Fitting a minibinder to UDP-glycosyltransferase 87A2

A tyrosine at the end of a Tyr-Ile-Tyr loop segment is the landmark of this site on UDP-glycosyltransferase 87A2, from the plant group Pentapetalae. A helical minibinder of 65 residues lies against it. Every structure and outcome here is computed, so each verdict reflects a predicted interface rather than a laboratory measurement.

Target sequence: MNSAKTEPSTICHMVAMPYPGRGHINAMMNSCKLLASKSTDILISFVITEEWLGFIGSDPKPANIRFATVPNCIPSEKGRGKDFAGFVKAVNTKMEAPFEELLDRLEPPVKAIVADTYIYWPIALGNRKNIPVASLFPMPAMVFSMFYHFELIVQNRHFPVDLSGTFWFFCLFGFWERYM

Starting binder: DLEEYFSSLSTDELRRLMRRLFRARRRVMKEGVENGDFEEMIEAMRALDKFLARLSIHFFYRQRQ

In silico complex, binder last:
């Protein structure tokens, strides 16, 4: 019948896609926590495997960050160090399809993706879906660059993204601030 | 000696160098994924990432001035 009270929000829904390893997940989460602390108008869906939800699902986080899961389509974290190349291969060849399925059903519709630089496929996926993609290079300076990146989105409604729909590194180095 | 090289570059030159290196890194990944050469891809990326990390730290401190 009437559902006018459930109109889509003006919230900017961002998806974060870390490489599924401890250090990379931590770096991406820290960047997301910084963004979440600056605005309640940003919703972050932090994408992890079901295995990683088991490891970190109870960790405290801001209310505007939620976990979203994909199936355990890659080798277990317990074996990652024993075959690093095989793990990177699995992430780059088996996670795209489940991620795209998740992306298609997330609400509200996703307006931006931030993906780890160890994952190749998000750039092409974002181009196909008309979703701008930024790449996170996990080091201290990138936490602050990513924050500045999302400030530009909020201020201008849209990144100054090139025609490819990608904006993965220009914000990282054009707006660097000291945080060490 | 790498720090001397970085110090010899202007801020704009450093920015362009970083952009070129990230583009080369993406090309390495593209070729590795398409050809299935993940071990060689990772070796090349590790070398680039070491260089990029040092360059990024240098650029970060330059910007504070």
């Amino acid at each position: 019948m009437n559902s006018a009270k459930t109109e889509p929000s003006t919230i900017c829904h961002m998806v974060a896609m870390p490489y599924p390893g401890r250090g990379h997940i931590n770096a991406m989460m820290n960047s997301c926590k910084l963004l979440a602390s600056k605005s309640t108008d940003i919703l972050i869906s932090f994408v992890i495997t079901e295995e990683w939800l088991g490891f970190i699902g109870s960790d405290p986080k801001p209310a505007n960050i939620r976990f979203a899961t994909v199936p355990n389509c890659i080798p277990s974290e317990k074996g990652r160090g024993k075959d690093f190349a095989g793990f990177v291969k699995a992430v780059n060849t088996k996670m795209e399809a489940p991620f795209e399925e998740l992306l298609d059903r997330l609400e509200p519709p996703v307006k931006a993706i931030v993906a780890d630089t160890y994952i190749y496929w998000p750039i092409a996926l974002g181009n196909r879906k008309n979703i701008p993609v930024a790449s996170l290079f996990p080091m201290p300076a990138m936490v602050f660059s990513m924050f500045y990146h999302f400030e530009l989105i909020v201020q201008n409604r849209h990144f100054p993204v090139d025609l490819s729909g990608t904006f993965w590194f220009f914000c990282l180095f054009g707006f660097w601030e000291r945080y060490m | 000696d790498l720090e001397e090289y970085f110090s010899s570059l202007s801020t704009d030159e450093l920015r362009r160098l970083m952009r070129r290196l990230f583009r080369a890194r993406r090309r390495v990944m593209k070729e590795g994924v398409e050809n299935g050469d993940f071990e060689e891809m990772i070796e090349a990326m590790r070398a680039l990432d070491k260089f990029l990390a040092r360059l990024s730290i240098h650029f970060f401190y330059r910007q504070r001035q």

The landmark is target Tyr120. The binder's second helix runs along the loop from Thr117 to Tyr120, while its third reaches target Phe137 and a target helix bearing Ala85, Val88 and Lys89. Each round edits the working design, meaning the best one so far.

Round 1. Problem: Binder Arg25, in helix 2, rests on target Thr117 and hydrogen bonds to it, including to its backbone. What does R25V do? Solution: The edit is predicted to be severely damaging and is dropped. No reliable binding pose emerges, probably because valine is short and its side chain cannot form hydrogen bonds.

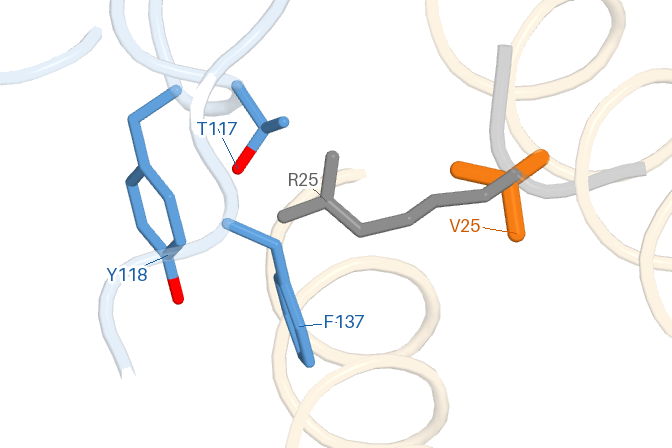
R25V beside target Thr117, Tyr118 and Phe137, with the old side chain gray, the new one orange and target residues blue. Each close-up shows one of several predicted models, with close polar atoms joined by dashes; the text counts only contacts that most of the models share.

Round 2. Problem: Binder Arg19, earlier in helix 2, leans on target Phe170. Does trimming it with R19A matter? Solution: The edit is predicted to be tolerated, and without a gain it is not kept. The binder shifts and Ala19 has no lasting partner, suggesting that the Phe170 contact is dispensable.

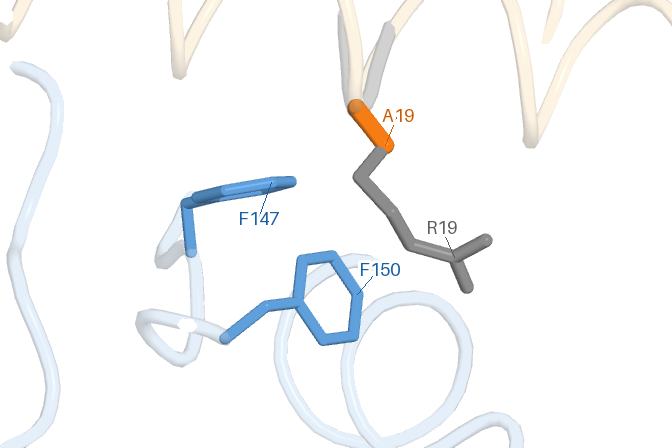
R19A with target Phe147 and Phe150.

Round 3. Problem: Binder Arg15 in helix 2 and Phe59 in helix 3 make no consistent contact with the target. What follows from R15N/F59M? Solution: This pair is predicted to be damaging and is discarded. The binder moves, but neither new residue engages the target, so the contacts leave the loss unexplained.

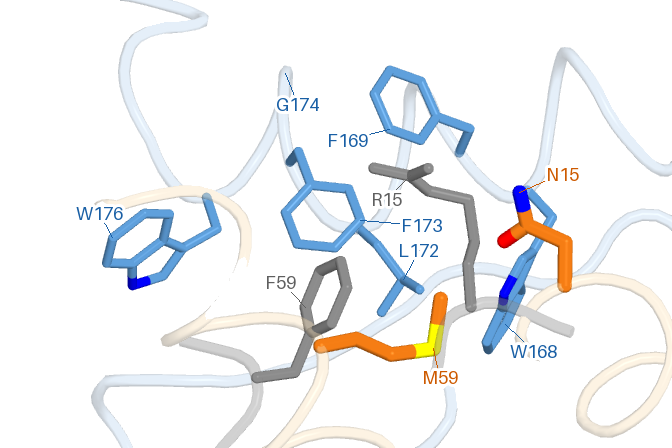
R15N/F59M with target residues including Trp168, Phe169 and Phe173.

Round 4. Problem: Binder Gly36, in the loop between helices 2 and 3, has no regular partner, while Ile42 in helix 3 meets target Phe84, Ala85 and Val88. How does G36E/I42F fare? Solution: It is predicted to be advantageous, and both edits enter the working design. Glu36 forms a salt bridge with target Lys89, and Phe42 keeps the isoleucine's partners. As the binder resettles, its Val33 reaches Lys89, and its Phe38 gains Ala85 while its Glu39 loses it. Charge pairing, a broader nonpolar surface or both could account for the gain.

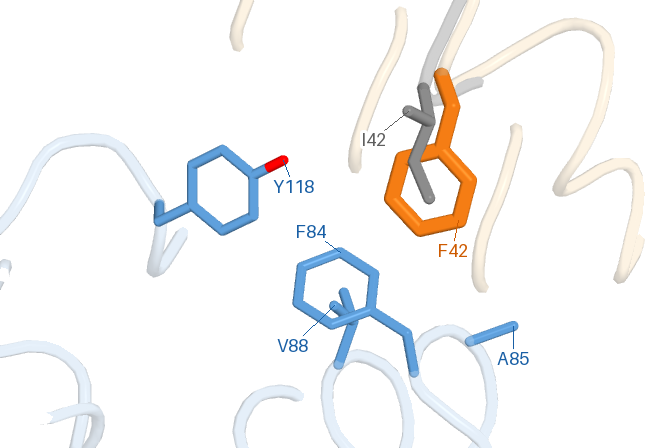
I42F with target Phe84, Ala85, Val88 and Tyr118.

Round 5. Problem: Binder Phe38, early in helix 3, covers target Ala85 and Lys89, while Phe59 remains unengaged. What about F38Q/F59M? Solution: The combination is predicted to be severely damaging, yields no dependable pose and is rejected. Replacing a ring at the interface with a polar amide is a plausible cause, though F59M may contribute.

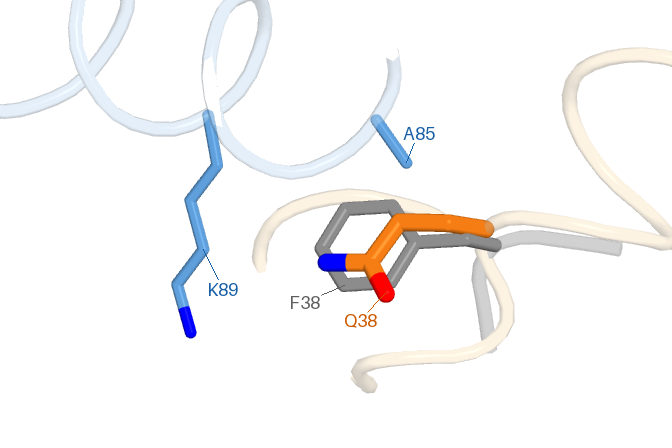
F38Q with target Ala85 and Lys89.

Round 6. Problem: Binder Met29, in helix 2, lies against target Tyr118, Ile119 and Tyr120. What does M29L change? Solution: Leucine is predicted to be advantageous and joins the working design. It touches the same residues, while a shift brings binder Arg25 onto target Phe137 and binder Val33 onto target Asn92. Being branched and less flexible than methionine, leucine may seat the helix more snugly on the loop.

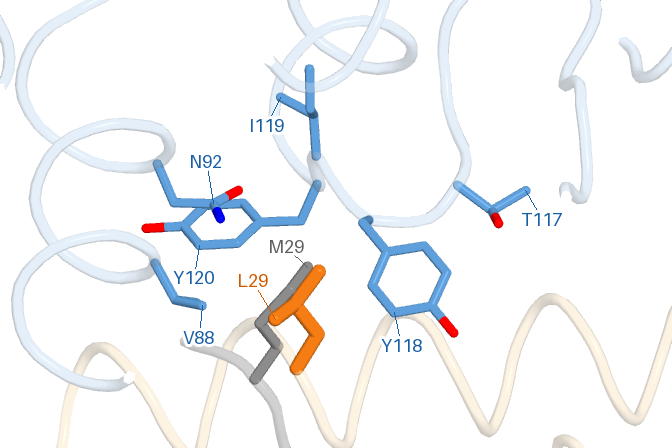
M29L with target residues including Tyr118, Ile119 and Tyr120.

Round 7. Problem: Binder Glu36 pairs with target Lys89, and binder Phe38 touches Ala85 and Lys89. How does E36H/F38M compare? Solution: These edits are predicted to be severely damaging, and neither is kept. In the altered pose, His36 touches and hydrogen bonds to Lys89, while Met38 meets Ala85, Val88 and Lys89. Since contact persists, the cost may lie in losing the negative charge, the phenyl ring or both.

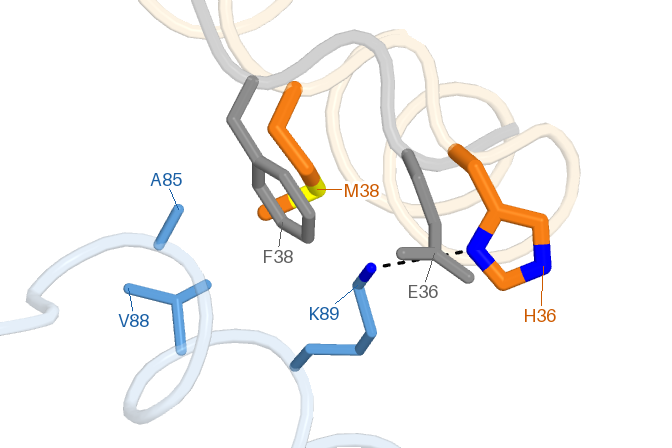
E36H/F38M with target Ala85, Val88 and Lys89.

Round 8. Problem: In binder helix 2, Leu14 has no stable target contact, whereas Arg25 now hydrogen bonds to target Thr117 and Tyr118 and touches Phe137. What happens with L14H/R25H? Solution: The pair is predicted to be tolerated, leaving the working design unchanged. His14 finds no partner. His25 keeps the hydrogen bond to the Thr117 backbone and still touches Thr117 and Tyr118, while binder Phe22 shifts to meet target Ser135. That backbone bond may matter more than arginine's charge.

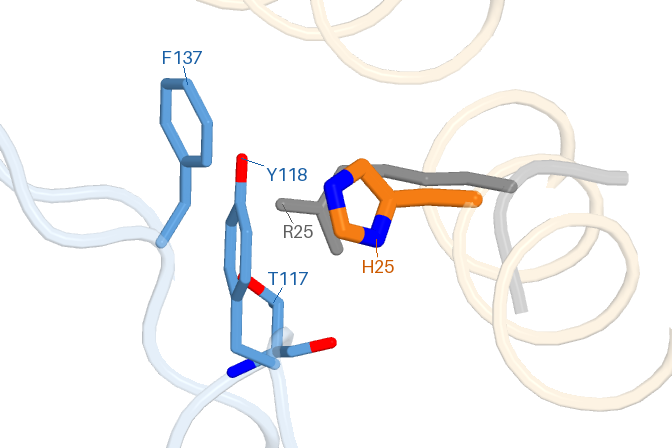
R25H with target Thr117, Tyr118 and Phe137.

Round 9. Problem: Binder Lys30, in helix 2, lies along target Tyr120. What is the effect of K30V? Solution: Valine is predicted to be damaging, so lysine stays. Val30 still touches Tyr120, but binder Arg26 trades its packing against that tyrosine for a hydrogen bond to its backbone. Lysine's long chain may support a better arrangement around the ring.

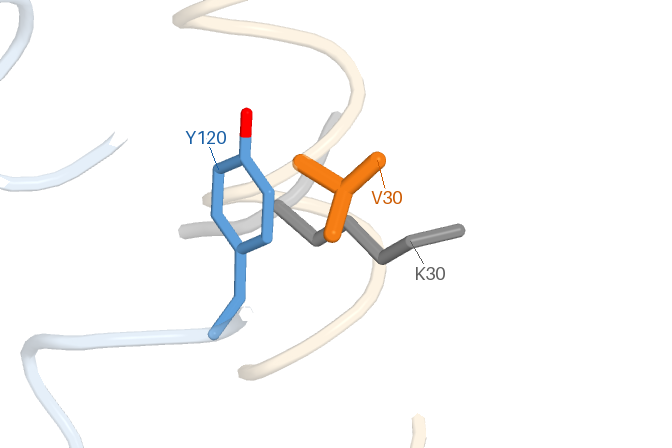
K30V with target Tyr120.

Round 10. Problem: Binder Phe22, in helix 2, sits against target Thr117 and Phe137, and Lys30 against Tyr120. Where does F22S/K30V lead? Solution: Together the edits are predicted to be severely damaging and are set aside. The binder cannot be placed with confidence. Because K30V alone costs less, exchanging the large ring for a small polar serine probably adds to the harm.

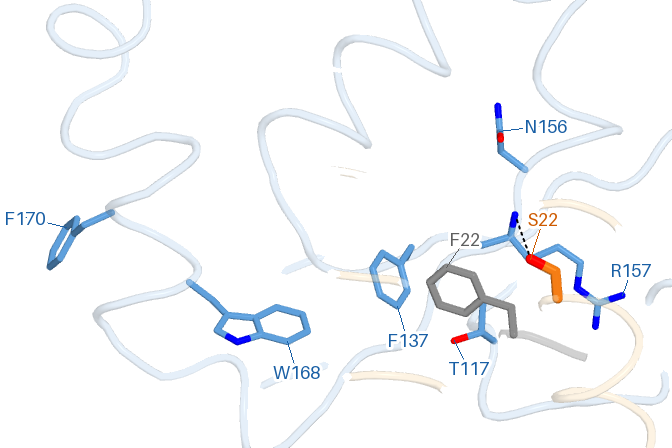
F22S with target residues including Thr117, Phe137 and Trp168.

Round 11. Problem: What does F22L do at the same binder position, where phenylalanine meets target Thr117 and Phe137? Solution: It is predicted to be damaging, and Phe22 remains. The pose changes and Leu22 holds no steady contact, so nonpolar character seems insufficient without the ring's reach and flat face.

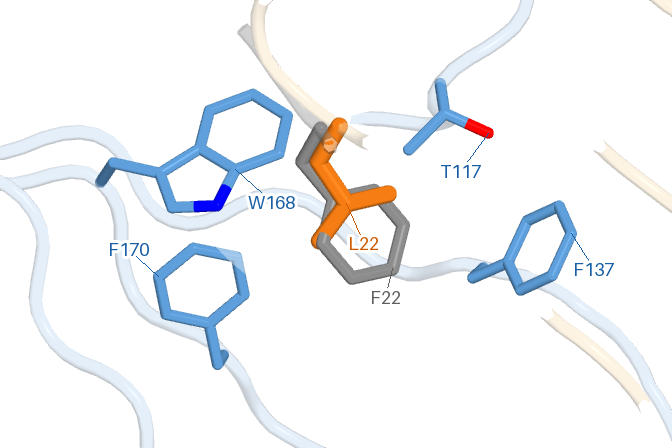
F22L with target Thr117, Phe137, Trp168 and Phe170.

Round 12. Problem: Binder Leu52, in helix 3, also touches target Phe137. How is L52W received? Solution: Tryptophan is predicted to be damaging and is not adopted. It keeps Phe137, reaches target Phe147 and hydrogen bonds to target Ser145. Binder Phe22 gains target Ile123 and Ser135, but binder Asp49 loses Phe137. The bulky ring may push the binder into a poorer fit despite the added contacts.

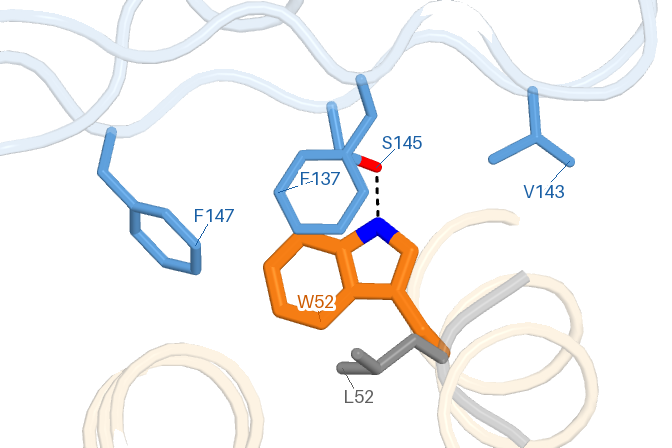
L52W with target Phe137, Val143, Ser145 and Phe147.

Round 13. Problem: Binder Lys30 touches target Tyr120, and Val33, a turn further along helix 2, nestles among target Lys89, Asn92 and Tyr120. What comes of K30I/V33D? Solution: The pair is predicted to be severely damaging, gives no trustworthy pose and is dropped. Aspartate may be costly to shield from water, and isoleucine may share valine's drawback at position 30, but their effects cannot be separated.

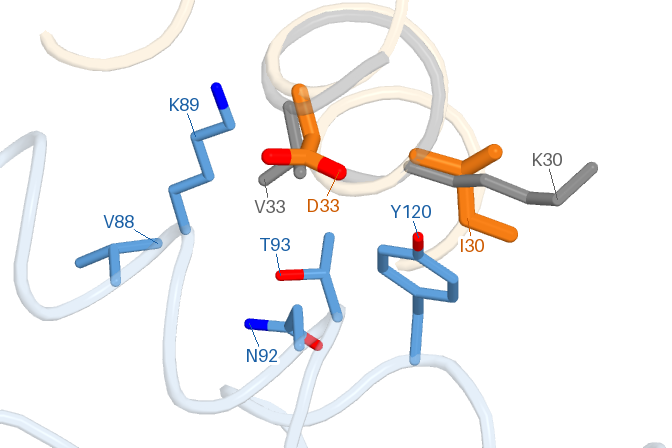
K30I/V33D with target residues including Lys89, Asn92 and Tyr120.

Round 14. Problem: With binder Arg25 now engaging target Thr117, Tyr118 and Phe137, how does R25V fare in the current working design? Solution: Again it is predicted to be severely damaging, and arginine stays. Val25 only grazes Thr117, and binder Val33 slips off target Asn92. Set beside the histidine variant, this suggests a need for both reach and a hydrogen bond donor.

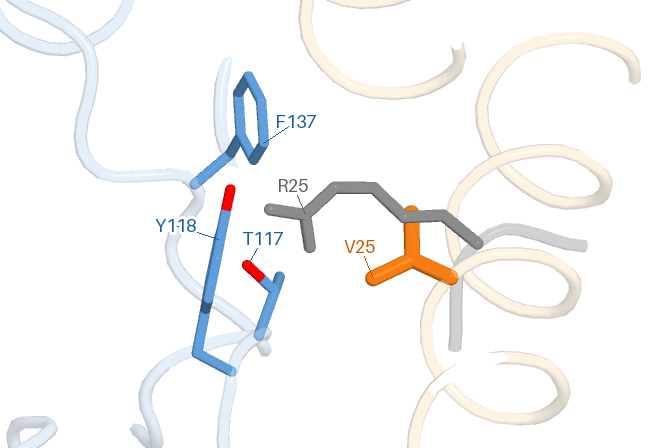
R25V with target Thr117, Tyr118 and Phe137.

Round 15. Problem: Binder Ala53, in helix 3, just brushes target Phe137 and Met139. Does A53S make a difference? Solution: Serine is predicted to be tolerated but is not carried forward. Although the pose shifts, contact stays marginal, so the hydroxyl appears to add little.

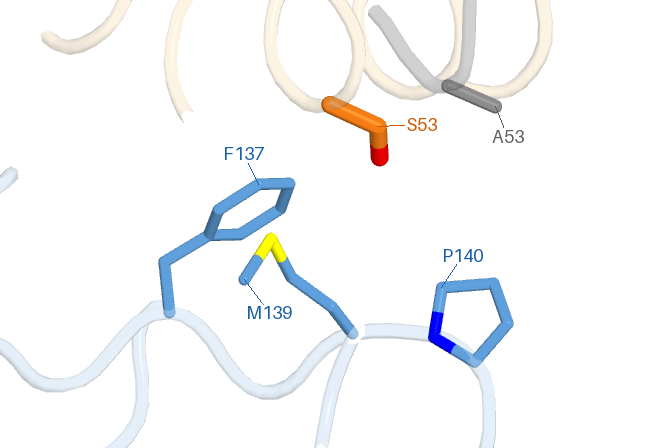
A53S with target Phe137, Met139 and Pro140.

The best design overall is the one from round 6, carrying M29L/G36E/I42F. It is predicted to be far better than the start, with a confidently modelled interface.

Final binder: DLEEYFSSLSTDELRRLMRRLFRARRRVLKEGVENEDFEEMFEAMRALDKFLARLSIHFFYRQRQ

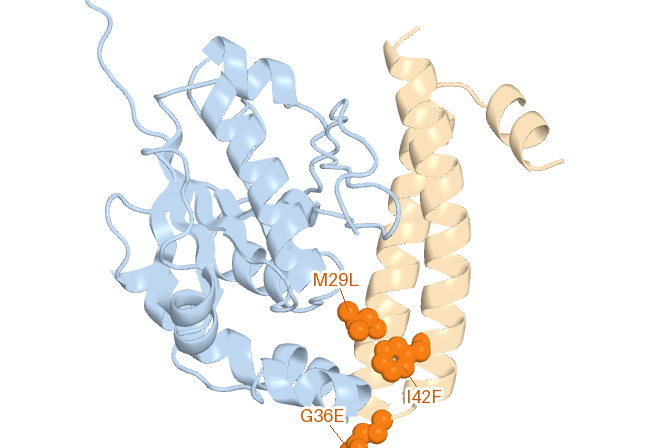
The final complex, with the target pale blue, the binder pale orange and the side chains changed by M29L/G36E/I42F as orange spheres.

What does this target want from a binder? Along its Thr117 to Tyr120 loop, the predictions favor an aromatic ring at binder position 22, leucine over methionine at 29 and lysine over valine at 30. Position 25 appears to need a donor that reaches the Thr117 backbone, either arginine or, as tested in a paired edit, histidine. Against the target helix, they favor nonpolar Val33, acidic Glu36 facing target Lys89, and aromatic Phe38 and Phe42, although all of that evidence comes from paired edits.

The predictions argue against shrinking binder position 22, placing valine at 25 or swapping Leu52 for tryptophan beside target Phe137. More tentatively, they disfavor polar replacements at 33 and 38. Positions 19 and 53 look more forgiving.